The target is a bacterial thioesterase.

Target sequence: MVVEPAHIDANGHMNVGFYNVIFDQALDRFFTPFDLDWNYVQRTNLSTFVLETHVCYLQEVLEGDQLRFTFQLLGADAKRIHYFMNMYHAENGYLAATSEQILVHVDLATRRSSPFLPEHQQLFERMIAGHAKLPRPPQAGKSIGMGKK

Starting minibinder sequence: MKEGLSPKEQREEFQRELEEMREEFDEKLDELEEVYNRGETEETIEEQKELLKEMYALMGFDFDEYYKGDQSPELILLLTEMYISASKMRQ

Every structure and every verdict on binding here comes from prediction, not measurement.

## Step 1: Asp62Trp

Asp62Trp in the binder is predicted to weaken binding sharply relative to the starting design, which serves as the baseline. Asp62 sits in a loop, its backbone hydrogen-bonded to that of target Phe69. With tryptophan, the binder cannot be reliably placed, perhaps because the large ring interferes with this close approach.

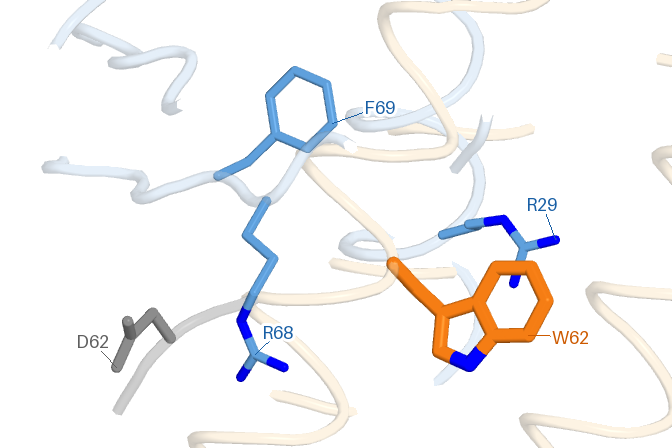
Asp62Trp laid onto the baseline pose, with the old side chain gray, the new one orange, and target Arg29, Arg68 and Phe69 blue. Each close-up shows one of several predicted models, with close polar atoms joined by dashes; only those that persist from model to model count as bonds in the text.

## Step 2: Glu17Tyr

The computed outcome of Glu17Tyr is a less stable complex. On binder helix 1, Glu17 forms a salt bridge with target Arg29. Tyrosine lies against that arginine and hydrogen-bonds to it, but probably cannot make up for the missing negative charge.

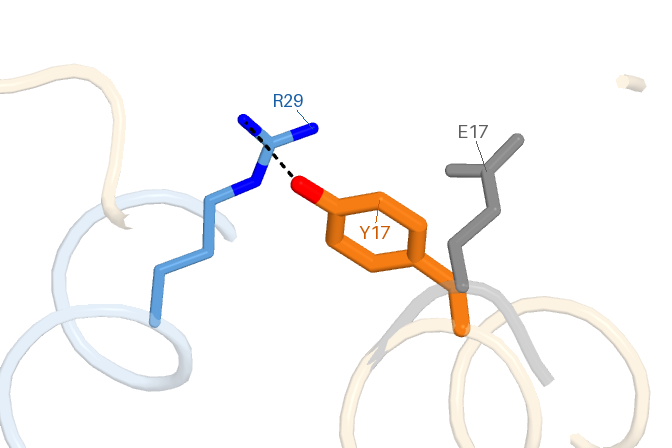
Glu17Tyr beside target Arg29.

## Step 3: Glu81Gln

Versus the baseline, the Glu81Gln variant is predicted to be the weaker binder. Glu81 on helix 4 makes a salt bridge with target Arg126, which the similarly sized but neutral glutamine only grazes. Binder Ser85 picks up a hydrogen bond to Arg126, apparently an insufficient substitute for the charge pair.

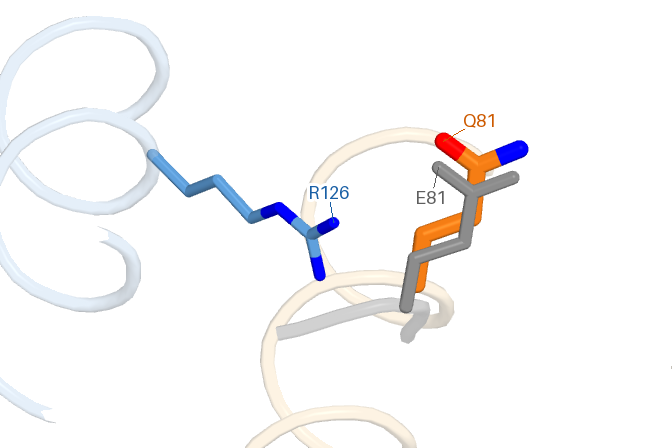
Glu81Gln beside target Arg126.

## Step 4: Phe14Gln

With Phe14Gln, modelled target engagement is comparable to the baseline. The helix 1 phenylalanine rests on target Gln25 and Asp28, whereas glutamine just brushes Gln25. Target Arg29 also trades its salt bridge with binder Glu17 for a hydrogen bond to the backbone of binder Leu58. The ring seems dispensable, but the edit is not kept.

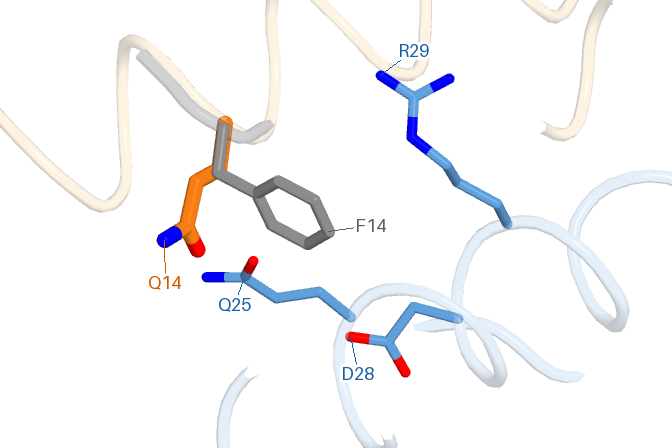
Phe14Gln with target Gln25, Asp28 and Arg29.

## Step 5: Met59Trp

The predicted binding outlook for Met59Trp is strongly negative. Met59 on helix 2 fits against target Arg29, Phe30 and Pro33, and the variant has no dependable bound arrangement. A rigid indole may not fit where a flexible methionine does.

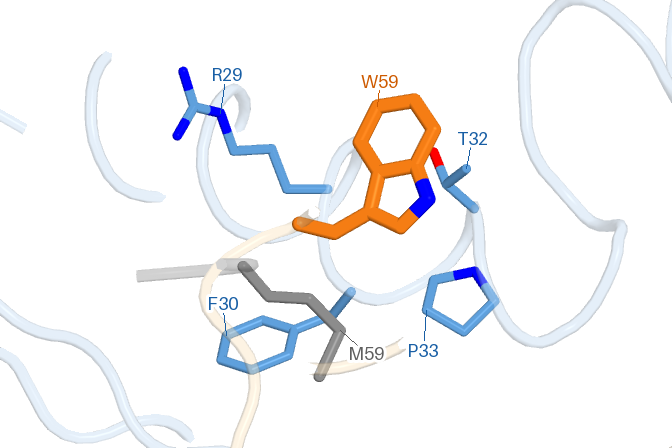
Met59Trp with target Arg29, Phe30, Thr32 and Pro33.

## Step 6: Phe25Tyr

Phe25Tyr in the binder is expected to weaken binding. Either ring reaches target Pro33 from helix 1, so the local contact does not explain the result. Elsewhere, binder Met59, Tyr67 and Leu78 lose touch with target Phe30, Leu134 and Gly130, respectively, suggesting that the added hydroxyl shifts how the binder sits.

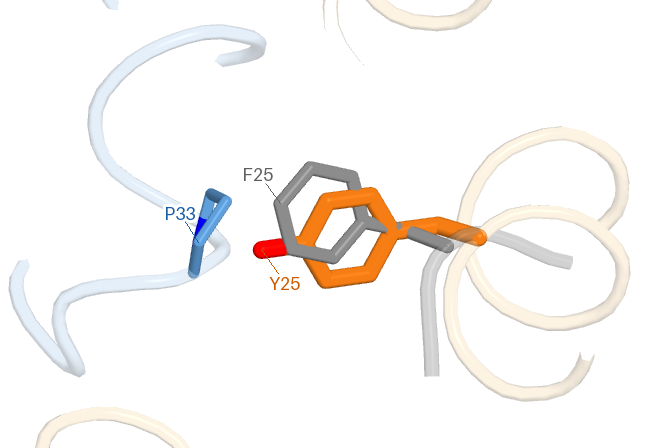
Phe25Tyr beside target Pro33.

## Step 7: Phe25His

Phe25His leaves the computed stability of the complex about unchanged. Histidine keeps the contact with target Pro33, and binder Leu75 gains one with target Lys133. Since this smaller polar ring is tolerated, tyrosine's problem may be length more than polarity. The baseline retains phenylalanine.

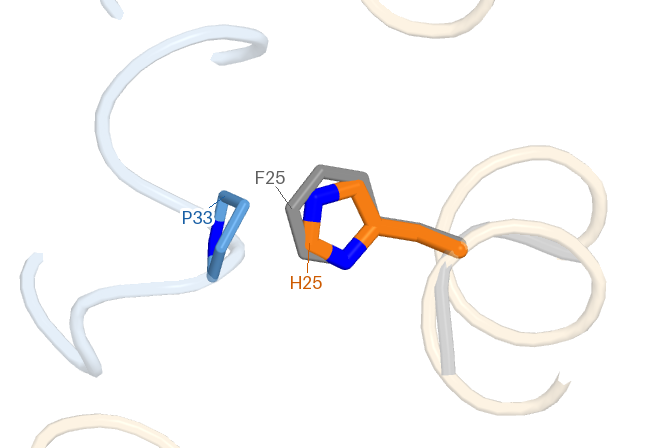
Phe25His beside target Pro33.

## Step 8: Met89Val

Against the baseline, Met89Val is predicted to give the weaker binder. Met89 on helix 4 spans target Glu119, His120 and Leu123, while valine touches only Glu119. The short, branched side chain probably lacks the reach to cover this patch.

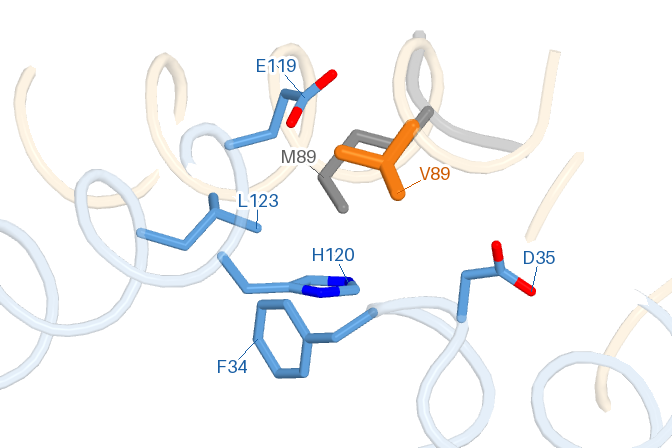
Met89Val with target Glu119, His120, Leu123 and nearby residues.

## Step 9: Asp62Tyr

Asp62Tyr greatly reduces modelled target engagement. As with tryptophan, no trustworthy pose emerges to show the backbone pairing with target Phe69. Together, the variants suggest that this loop position excludes bulky aromatics, even though its baseline contact runs through the main chain.

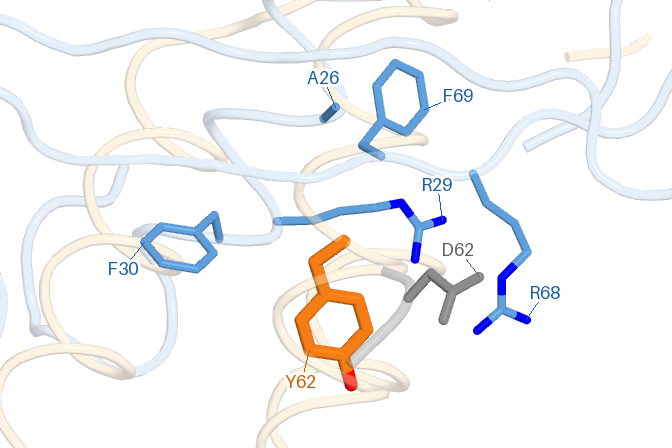
Asp62Tyr laid onto the baseline pose, with target Ala26, Arg29, Phe30, Arg68 and Phe69.

## Step 10: Leu78Lys

For Leu78Lys, the predicted binding outlook is negative. Leu78 on helix 4 lies over target Ala129 and Gly130. Lysine instead brings a positive charge near target Lys133, and the salt bridge between binder Glu81 and target Arg126 disappears. Both the repulsion and the lost pairing plausibly contribute.

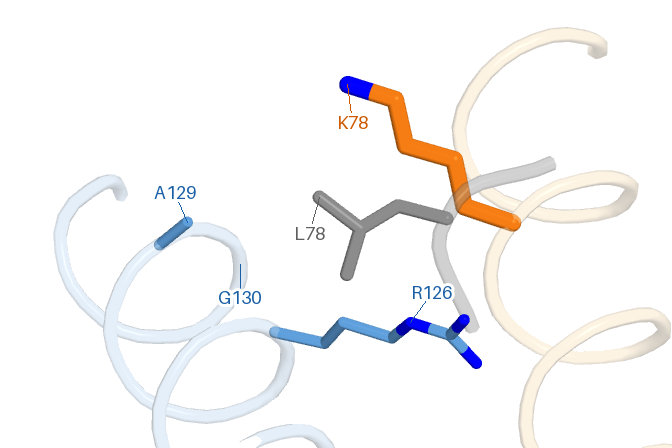
Leu78Lys with target Arg126, Ala129 and Gly130.

## Step 11: Met59Asp

Met59Asp in the binder is predicted to weaken binding severely. Methionine's packing against target Arg29, Phe30 and Pro33 gives way to an uncertain placement. Despite the nearby arginine, a short, charged side chain seems ill suited here. Read alongside Met59Trp, this points to a need for both nonpolar character and a compatible shape.

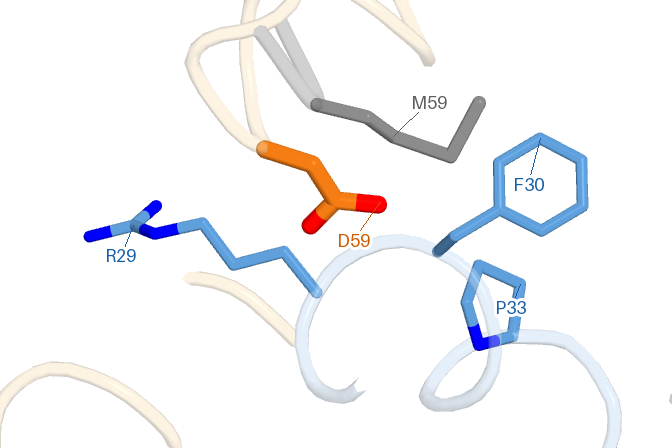
Met59Asp with target Arg29, Phe30 and Pro33.

## Step 12: Phe61Trp

The computed outcome of Phe61Trp is a destabilized complex. From the binder loop, Phe61 nestles among target Ala26, Phe30, Phe69, Thr70, Phe71 and Met85. The variant cannot be positioned with confidence, and tryptophan may simply be too large for this mostly hydrophobic pocket.

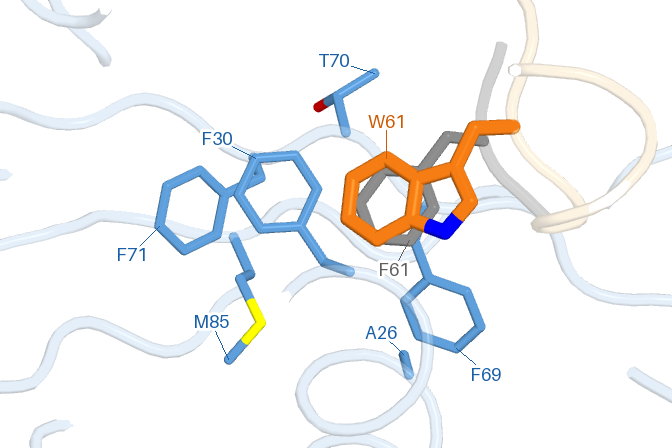
Phe61Trp with target Ala26, Phe30, Phe69, Thr70, Phe71 and Met85.

## Step 13: Met82Ile

Versus the baseline, the Met82Ile variant is predicted to be the stronger binder, and it becomes the new baseline. Both side chains contact target Phe34, Arg126 and Met127 from helix 4, while binder Leu78 and Ala86 actually shed some packing. The contacts therefore do not explain the gain, though the less flexible isoleucine might give up less freedom on binding.

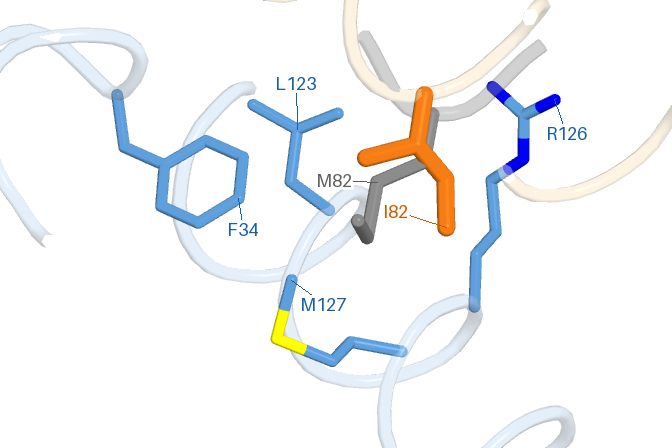
Met82Ile with target Phe34, Leu123, Arg126 and Met127.

## Step 14: Phe61Ile

With Phe61Ile, modelled target engagement falls far below the new baseline. Phenylalanine occupies the pocket around target Phe30, Phe69 and Phe71, but the isoleucine variant finds no convincing pose. Hydrophobicity alone appears insufficient: isoleucine likely underfills a space that tryptophan overfills.

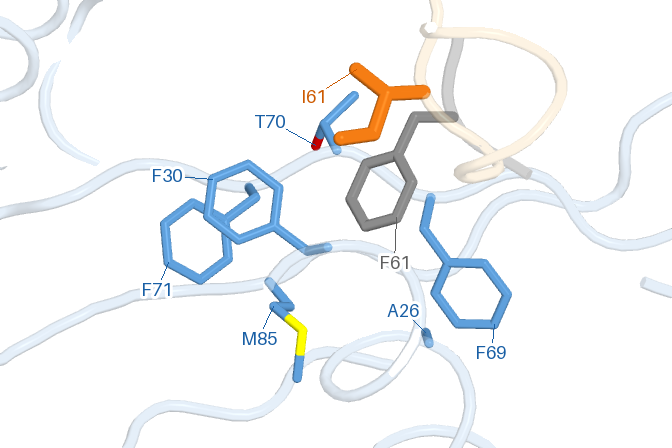
Phe61Ile with target Ala26, Phe30, Phe69, Thr70, Phe71 and Met85.

## Step 15: Gln15Glu

The predicted binding outlook for Gln15Glu is negative. In the current baseline, Gln15 on helix 1 leans on target Trp38, which glutamate scarcely touches. Binder Leu18 gains contact with target Asp28, but a neutral amide probably suits the aromatic surface better than a carboxylate.

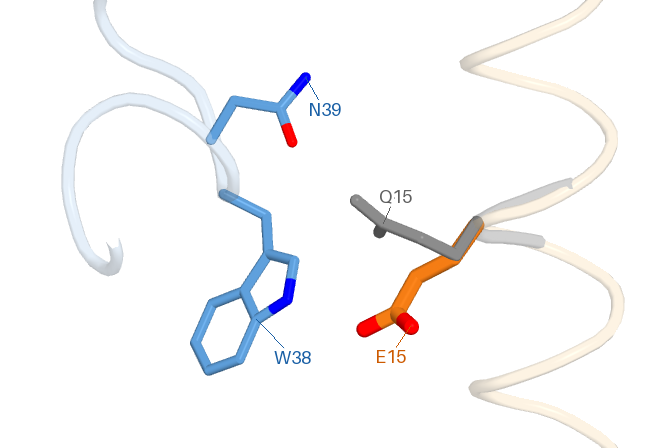
Gln15Glu with target Trp38 and Asn39.

## Step 16: Tyr66Asp

Tyr66Asp in the binder is predicted to strengthen binding greatly, and it joins Met82Ile in the baseline. Tyr66 on helix 3 contacts target Thr70, Phe71 and His131, hydrogen-bonding to His131 and the Phe71 backbone. Aspartate gives up His131 but keeps the rest, and binder Tyr56 now meets target Phe30. A compact carboxylate is a good acceptor for a backbone amide, and removing the ring may let the binder settle more closely.

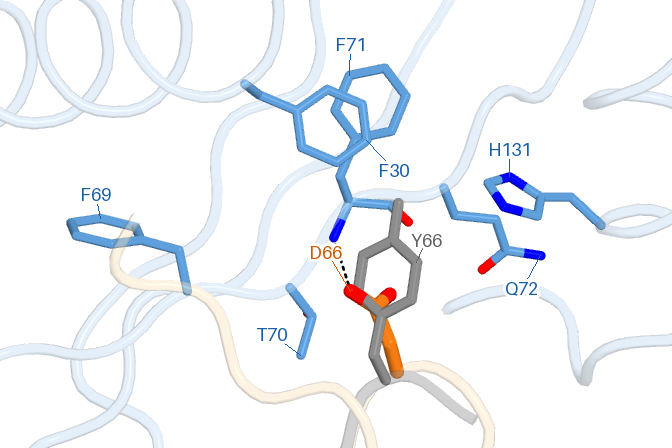
Tyr66Asp with target Phe30, Phe69, Thr70, Phe71, Gln72 and His131.

## Step 17: Tyr56Arg

The computed outcome of Tyr56Arg is a much less stable complex. Tyr56 on helix 2 rests against target Phe30, and with arginine the binder's position becomes unreliable. Swapping an aromatic ring for a charge beside this hydrophobic patch is a likely cause.

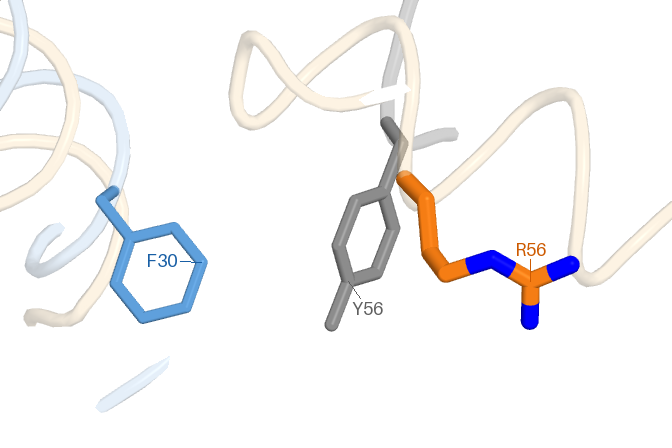
Tyr56Arg laid onto the baseline pose, beside target Phe30.

## What the predictions favor

The best design overall is the starting sequence with Met82Ile and Tyr66Asp, and it is predicted to bind far better than the start.

Final sequence: MKEGLSPKEQREEFQRELEEMREEFDEKLDELEEVYNRGETEETIEEQKELLKEMYALMGFDFDEDYKGDQSPELILLLTEIYISASKMRQ

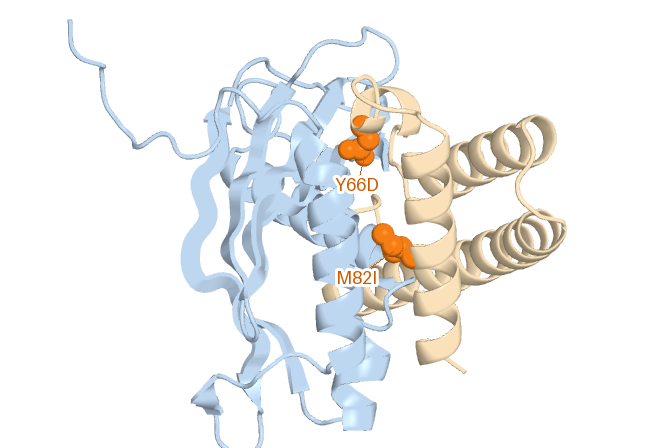
The final complex, with the target pale blue, the binder pale orange, and the changed side chains Ile82 and Asp66 as orange spheres.

The predictions favor a closely fitted hydrophobic center around target Phe30: phenylalanine at binder position 61, flexible methionine at 59 and aromatic tyrosine at 56. Alongside it, binder Gly60 and Asp62 pair with the backbone of target Phe69, and a short aspartate at 66 is preferred to tyrosine for bonding to the backbone of target Phe71.

On binder helix 4, they favor isoleucine at 82, methionine's reach at 89, and an acid at 81 facing target Arg126. On helix 1, they favor an acid at 17 facing target Arg29 and neutral glutamine at 15. Binder position 14 tolerates glutamine, and 25 tolerates histidine.

The changes to avoid in the binder, on these predictions, are bulky aromatics at 62, tryptophan or aspartate at 59, a larger ring or an aliphatic replacement at 61, tyrosine at 25, and positive charge at 56 or 78.